The target is 5-hydroxyisourate hydrolase.

Target sequence: MASGMRSPITSHVLDAQRGQPAQGVRVELKRENPSTQSWDFVSTDTTNKDGRAVALLPPGSQVEPGLYVMRFYTQAYFTELDQKSFYPFVEVHFCVDQPSDHYHIPLLLSSHSYTTYRGS

Starting nanobody, numbered sequentially along the chain: EVQLVESGGGLVQAGGSLRLSCAASGFTVSNYWIGWYRQAPGKQRVVVASISKGGSTFYPDSVKGRFTISRDNAKNTVYLQMNSLKPEDTAVYYCAKIGESPDLEFHWGQGTQVTVSS

Here is the predicted structure of the unmutated complex.
Amino acid sequence: MASGMRSPITSHVLDAQRGQPAQGVRVELKRENPSTQSWDFVSTDTTNKDGRAVALLPPGSQVEPGLYVMRFYTQAYFTELDQKSFYPFVEVHFCVDQPSDHYHIPLLLSSHSYTTYRGS
Amino acid sequence: EVQLVESGGGLVQAGGSLRLSCAASGFTVSNYWIGWYRQAPGKQRVVVASISKGGSTFYPDSVKGRFTISRDNAKNTVYLQMNSLKPEDTAVYYCAKIGESPDLEFHWGQGTQVTVSS
């Protein structure tokens, strides 16, 4: 995808156990409703063969500022591979304050640890 | 320009030991997650040891107690000490680094063959 026409929120998951992209990880995006402080569903996606969730929001769209959480259904992923996971899922909270910015949430995933950071 | 070069593989009798080396260039090993992986013929590649930036190590049950990962920051090198080797440890062993900028990416060496005879 061209960088100027990407979903404003994306993710990339690598499987550190197998040394390869983590295909088939379900990802769910929610935004905090500031009035009720509950979490509103925004979208869901599943990582592709390159381990990427690229369709969480329409390409080129703007994102409403606020507090977001991305949930990675990592236990289901490892269960399909006949492996146990220490984590039932992984949740990454992040702030959006610039509607025109791109927010990339990479996840280095294993059964016993994970690492994330703001990517680009 | 990121390079990882494995060495130290070879033929060894069951019960023996080998030390593999992963010489790194283009990055500093202590700043990254580094893993040793192996791939036996017809099998998927799997991790056998890893070391985090902070020095925490991980080993799967199949090698725990027999394999040790370490790093020598002065030589920019990561090692895999393999003791009590078994025929099922026969594989090509790869060193890998996880790059984090601009995005997550595996960087692989070319591998070194380890063969354990019974």
């Amino acid at each position: 995808m061209a960088s100027g026409m990407r979903s404003p929120i994306t993710s990339h998951v690598l499987d550190a156990q197998r040394g390869q992209p983590a295909q088939g990880v379900r990802v769910e995006l929610k935004r905090e409703n500031p009035s009720t402080q509950s979490w509103d569903f925004v979208s869901t996606d599943t990582t592709n063969k390159d381990g990427r969730a690229v369709a969480l929001l329409p390409p080129g769209s703007q994102v409403e500022p606020g507090l977001y959480v991305m949930r990675f259904y990592t236990q289901a992923y490892f269960t399909e591979l006949d492996q146990k996971s220490f984590y039932p899922f992984v949740e990454v909270h992040f702030c959006v304050d610039q509607p025109s910015d791109h927010y990339h949430i990479p996840l280095l995933l294993s059964s016993h640890s994970y690492t994330t950071y703001r990517g680009s | 320009e990121v390079q990882l070069v494995e060495s130290g593989g070879g033929l060894v009798q069951a019960g023996g030991s080998l030390r593999l080396s992963c010489a790194a260039s283009g990055f500093t090993v202590s700043n990254y997650w580094i893993g040793w992986y192996r791939q036996a013929p017809g099998k998927q590649r799997v991790v056998v040891a890893s070391i985090s930036k902070g020095g925490s190590t991980f080993y799967p049950d199949s090698v725990k107690g027999r394999f040790t990962i370490s790093r020598d920051n002065a030589k920019n090198t990561v090692y895999l000490q393999m003791n009590s080797l078994k025929p099922e440890d026969t594989a090509v062993y790869y060193c890998a680094k996880i790059g984090e900028s601009p995005d997550l990416e595996f960087h692989w060496g070319q591998g070194t063959q380890v063969t354990v005879s019974s």

All structures and outcomes here are computed predictions, and none comes from a laboratory measurement.

The first mutant, L104G in the binder's CDR3, is predicted to destabilize the complex relative to the starting design. Binder L104 rests against target strand residues L14, P106, L107 and L108, and it meets the target's loop residue Y117 through both packing and a backbone hydrogen bond. With glycine, the binder cannot be placed reliably on the target. Glycine removes the side chain that covers this largely nonpolar patch and also makes the backbone more flexible, and either effect could contribute. The starting sequence remains the working design.

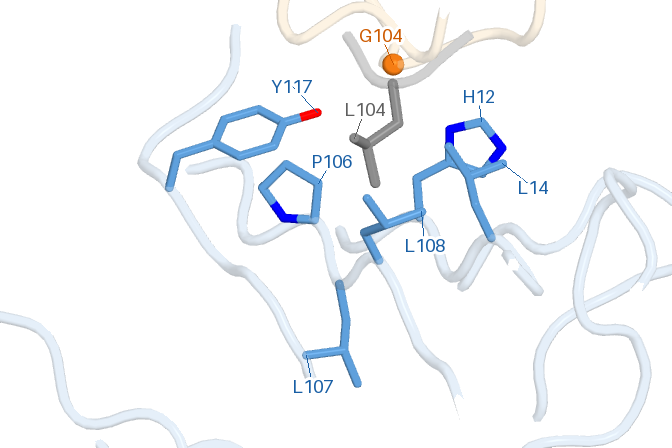
Binder mutation L104G is shown with target H12, L14, P106, L107, L108 and Y117, with the old residue in gray, the new one in orange and the target's residues in blue. Dashes in these pictures mark polar contacts in a single prediction; a bond that most other predictions lack is treated as absent in the text.

With I98Q, also in CDR3, predicted affinity decreases sharply. Binder I98 packs against target L108, whereas the glutamine mutant has no dependable bound model. Glutamine ends in a polar amide, which needs hydrogen-bond partners when it leaves water. A leucine side chain offers none, so the likely problem is a polar group at a hydrophobic contact. Isoleucine stays.

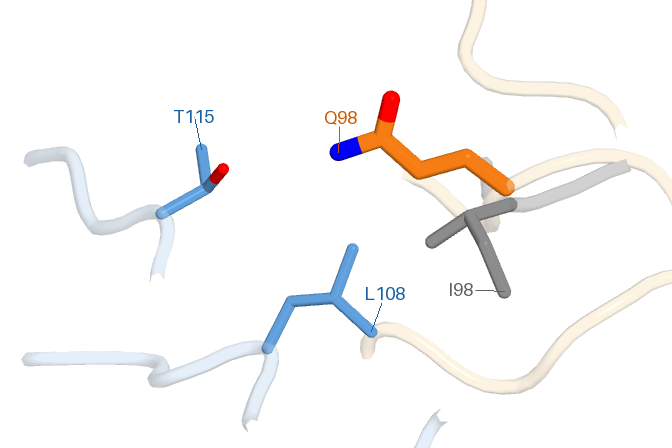
Binder mutation I98Q is overlaid on the working design's pose beside target L108 and T115.

The CDR3 mutation F106K is predicted to impair binding severely. The ring of binder F106 lies against target L14, G19 and Q20, and once lysine replaces it the binding geometry becomes uncertain. Because glycine has no side chain, target G19 leaves room for a flat ring to approach the backbone. A flexible, charged lysine is probably a poor substitute on that surface, and the mutation is dropped.

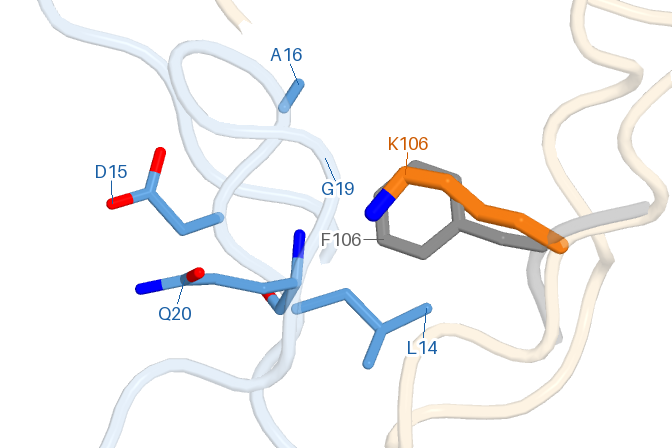
Binder mutation F106K is superimposed on the working design's pose near target L14, D15, A16, G19 and Q20.

In CDR2, F58H is predicted to stabilize the complex. Binder F58 sits against target H112, and the new histidine keeps that contact. Elsewhere, binder framework residue R45 loses its hydrogen bond to the backbone of target G19, which suggests that this bond is dispensable. Histidine retains a flat aromatic ring but is smaller and more polar, and it may make a better neighbor for another histidine, although this mutant's contacts do not establish the reason. F58H enters the working design.

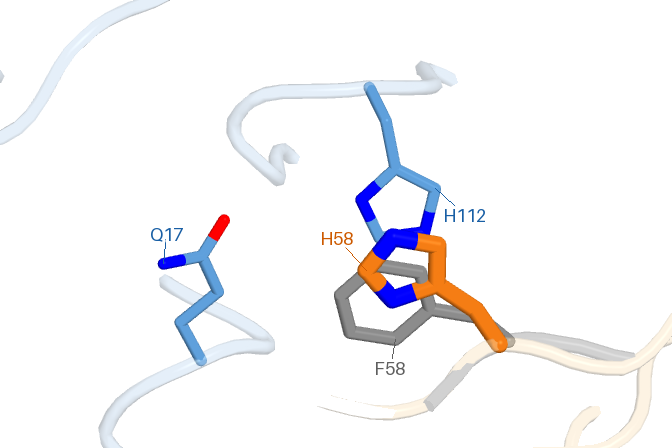
Binder mutation F58H appears with target Q17 and H112.

Predicted affinity increases with P102R in CDR3. Proline and arginine both make a backbone-to-backbone hydrogen bond with target S120, while a further backbone bond to S120 disappears with the proline. Next door, binder D103 gains a backbone hydrogen bond to target Y117. The arginine side chain has no evident partner, so the benefit may come from removing proline's restrictive ring and letting the loop settle differently. The working design now carries F58H/P102R.

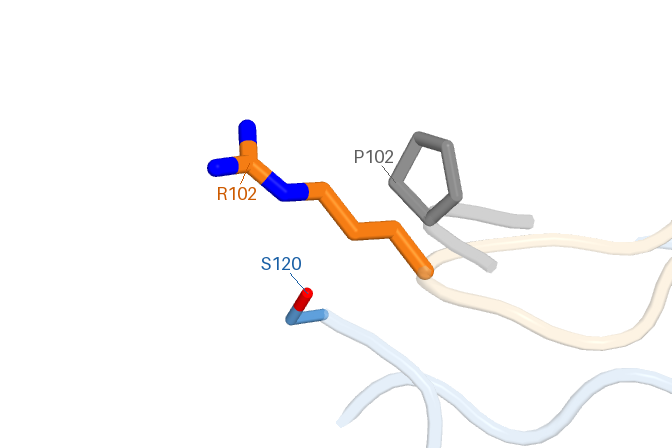
Binder mutation P102R is drawn beside target S120.

S50V, in CDR2, is predicted to destabilize the complex greatly. Binder S50 only grazes target H112, yet the valine mutant yields no trustworthy bound arrangement. So slight a contact does not explain the loss. Valine is bulkier, branched and without a hydroxyl, so it might crowd the interface or disturb neighboring binder residues. Serine is retained.

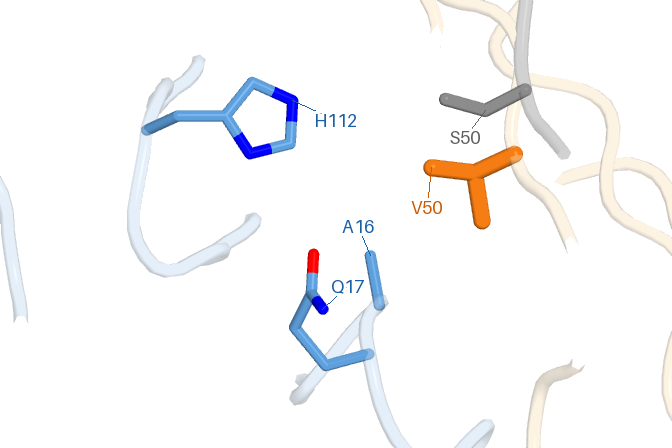
Binder mutation S50V is shown near target A16, Q17 and H112.

R102S leaves predicted affinity essentially unchanged. Serine preserves this CDR3 position's main-chain hydrogen bond with target S120, and although binder W33 in CDR1 loses its packing against target A16, there is no clear net cost. That a small neutral residue does as well as a long charged one supports the idea that the earlier gain comes from replacing proline. The working design keeps R102.

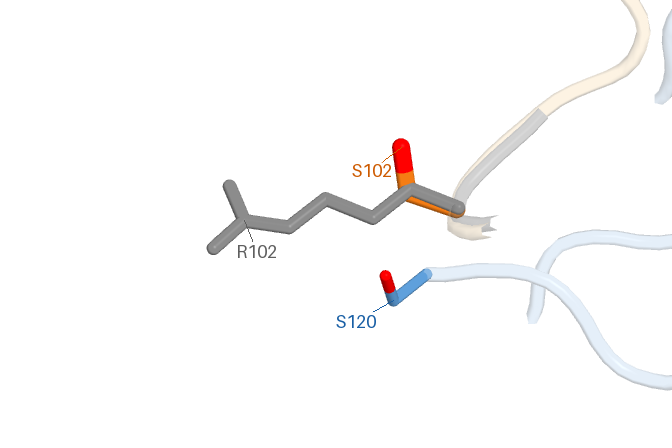
Binder mutation R102S appears next to target S120.

For G99I in CDR3, the prediction is a steep decrease in affinity. Binder G99 makes only marginal contact with target Y117, and the same is true of isoleucine, so the contacts leave the result unexplained. Glycine can adopt backbone angles and fit into spaces that a beta-branched residue cannot, and the loop may depend on that freedom to present its other residues. Glycine stays in place.

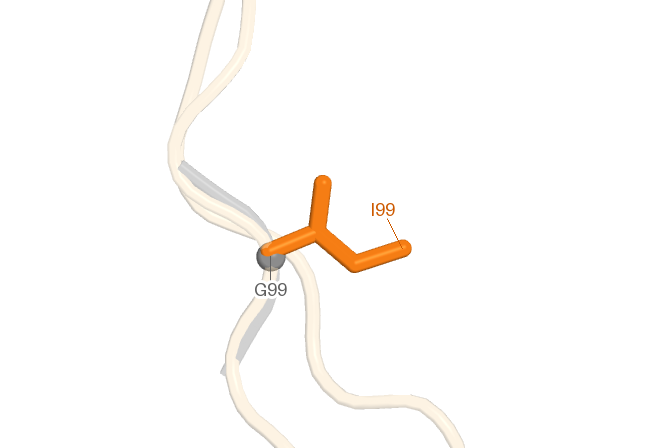
Binder mutation G99I is shown with no target residue close enough to be drawn.

D103S, further along CDR3, is predicted to impair binding. Binder D103 packs against and hydrogen-bonds with target H12 and H104, forms a salt bridge with target R52, and makes a backbone hydrogen bond to target Y117. Serine still hydrogen-bonds with the histidines but gives up the rest. Its short, neutral side chain cannot balance an arginine's charge, which suggests that this polar part of the target rewards a carboxylate's charge and reach as well as its hydrogen bonds. Aspartate is kept.

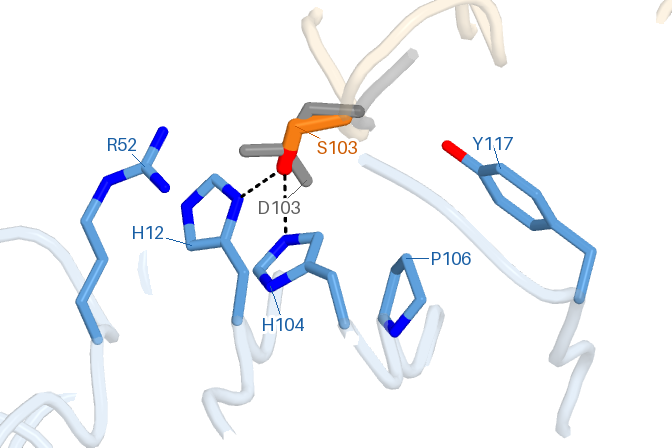
Binder mutation D103S is drawn among target H12, R52, H104, P106 and Y117.

Back in CDR2, H58M is predicted to destabilize the complex strongly. Methionine still packs against target H112, as histidine does, but a flexible thioether offers neither a flat face nor comparable hydrogen bonding. In this model, binder R102 also comes close to target R6, bringing positive charges together. Either the missing ring or that repulsion could contribute, and this mutant does not separate them. Merely keeping a contact need not preserve its value. H58 remains in the working design.

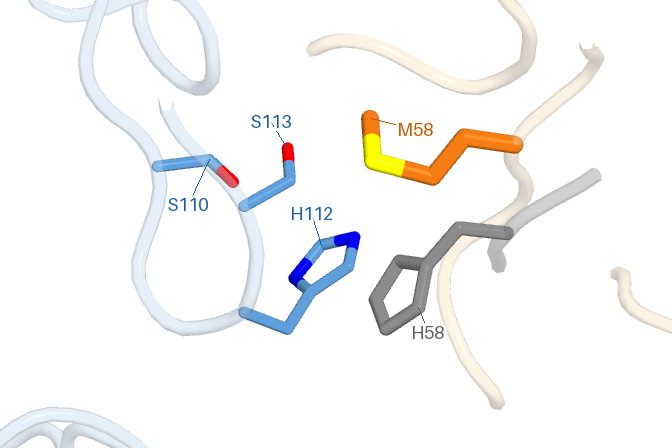
Binder mutation H58M is shown with target S110, H112 and S113.

When L104G is made in the F58H/P102R background, predicted affinity decreases steeply. The binder's leucine still covers target L14, P106, L107, L108 and Y117 in the working design, and without it no convincing complex emerges. The gains at binder positions 58 and 102 apparently cannot make up for losing this hydrophobic anchor, so the mutation is set aside.

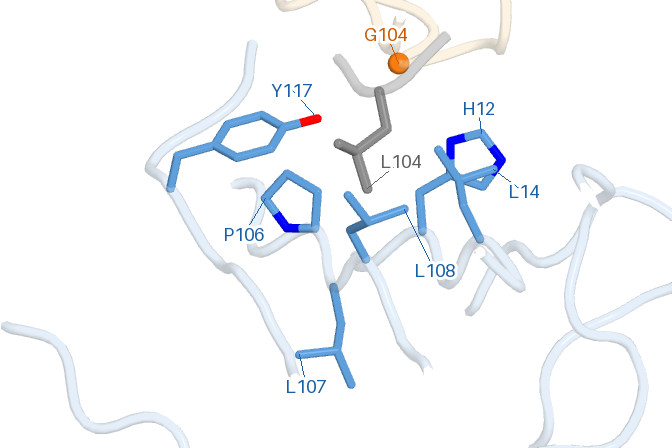
Binder mutation L104G appears among target H12, L14, P106, L107, L108 and Y117.

F106M is predicted to impair binding greatly. The binder's phenyl ring spans target L14, G19 and Q20, while the methionine mutant has no well-defined placement. Methionine is hydrophobic and uncharged, so the earlier loss with lysine is unlikely to be a matter of charge alone. Both replacements are flexible chains, which points to the ring's rigid, flat shape as the useful property. F106 is retained.

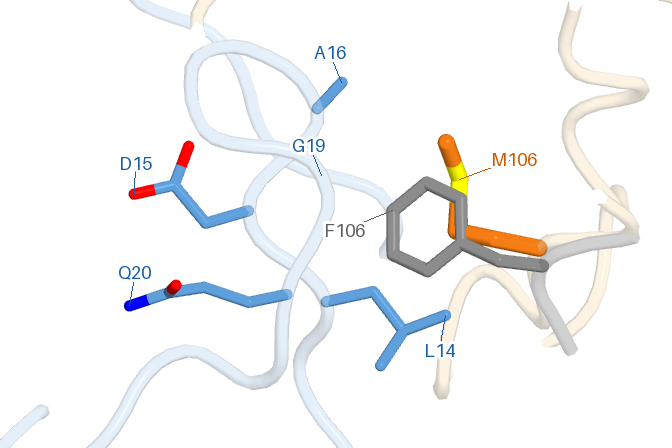
Binder mutation F106M is overlaid on the working design's pose with target L14, D15, A16, G19 and Q20.

The CDR3 mutation I98V is predicted to improve binding. Valine packs against target L108 just as isoleucine does, so no new contact accounts for the gain. It keeps the nonpolar, beta-branched character that glutamine lacks while being a carbon smaller than isoleucine, and it may fit the available space with less strain. The working design becomes F58H/I98V/P102R.

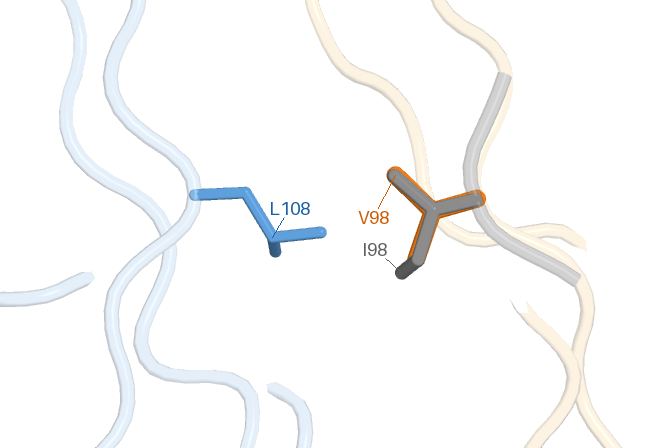
Binder mutation I98V is drawn beside target L108.

Made in this triple mutant, L104G is predicted to destabilize the complex severely. Before the mutation, binder L104 has the same packing against target L14, P106, L107, L108 and Y117, along with its backbone hydrogen bond to Y117. Afterward, the binder's position is again uncertain. A loss in each of these backgrounds strengthens the inference that the leucine is central to this binding mode, and it stays.

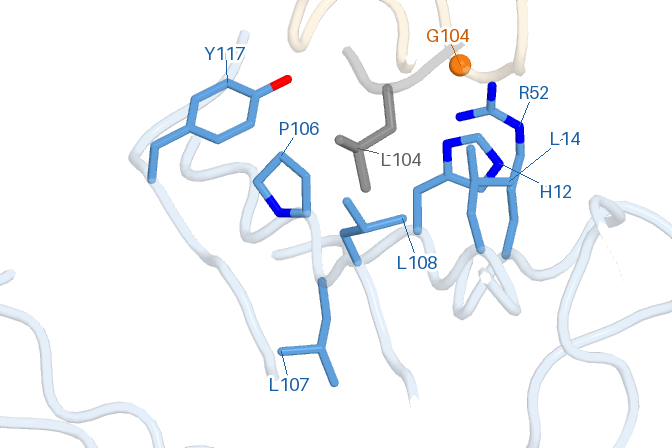
Binder mutation L104G is superimposed on the working design's pose among target H12, L14, R52, P106, L107, L108 and Y117.

F106Y brings a large decrease in predicted affinity. Tyrosine keeps the ring that binder F106 lays against target L14, G19 and Q20 and adds only a hydroxyl, yet no reliable bound structure results. The hydroxyl may lack room, or it may be buried without a hydrogen-bond partner. Taken with lysine and methionine, this suggests a site that selects for shape, size and nonpolar character together. Phenylalanine is kept.

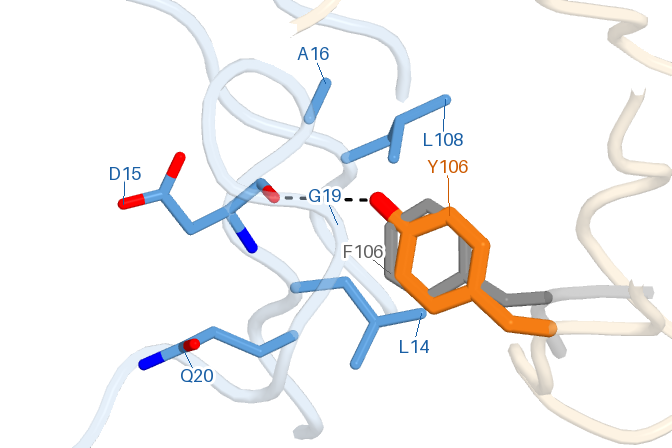
Binder mutation F106Y is shown near target L14, D15, A16, G19, Q20 and L108.

With R102K, the predicted stability of the complex is about the same. Lysine maintains the hydrogen bond between the binder's backbone and that of target S120. Arginine, serine and lysine thus behave alike here, as expected of a position that interacts through its main chain. The working design keeps arginine.

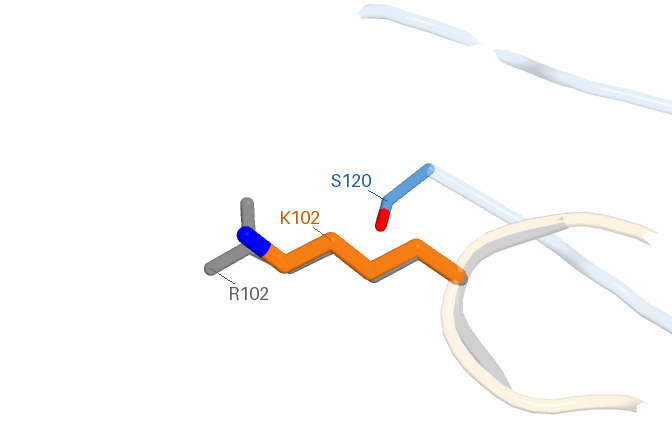
Binder mutation R102K appears beside target S120.

The best design of the series is F58H/I98V/P102R. Its predicted affinity is far higher than that of the starting nanobody, and its interface is modelled with confidence.

Final sequence: EVQLVESGGGLVQAGGSLRLSCAASGFTVSNYWIGWYRQAPGKQRVVVASISKGGSTHYPDSVKGRFTISRDNAKNTVYLQMNSLKPEDTAVYYCAKVGESRDLEFHWGQGTQVTVSS

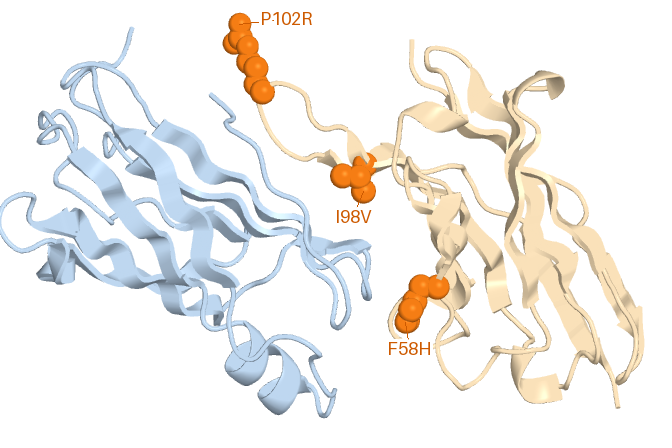
The whole final complex is shown with the target in pale blue, the binder in pale orange and the side chains that differ from the start as orange spheres.

Against this target, the predictions favor a binder whose CDR3 combines closely fitted hydrophobic residues with an acidic contact. Leucine at binder position 104 covers target L14, P106, L107, L108 and Y117. Phenylalanine at 106 lies against target L14, G19 and Q20, and a compact nonpolar residue at 98, valine being the best tried, meets target L108. Aspartate at 103 pairs with target R52 and hydrogen-bonds with target H12 and H104. Binder position 102 reaches target S120 through its backbone and accepts arginine, lysine or serine about equally.

Outside CDR3, the predictions favor histidine at binder position 58, whose small polar ring both packs against and hydrogen-bonds with target H112 in the final model. Binder W33 contacts target A16 and L108, and binder framework residues Y37, V47 and W108 line the target stretch from A16 to G19. These positions, like binder E100 against target Y117, are never varied, so their preferences remain untested.

The changes to avoid in the binder, according to the predictions, are glycine at 104, a flexible chain or an added hydroxyl at 106, a polar amide at 98, serine in place of the carboxylate at 103, methionine at 58 and proline at 102. The predictions also favor keeping binder S50 and G99 small: although they hardly meet the target, a branched hydrophobic replacement at either is predicted to impair binding severely.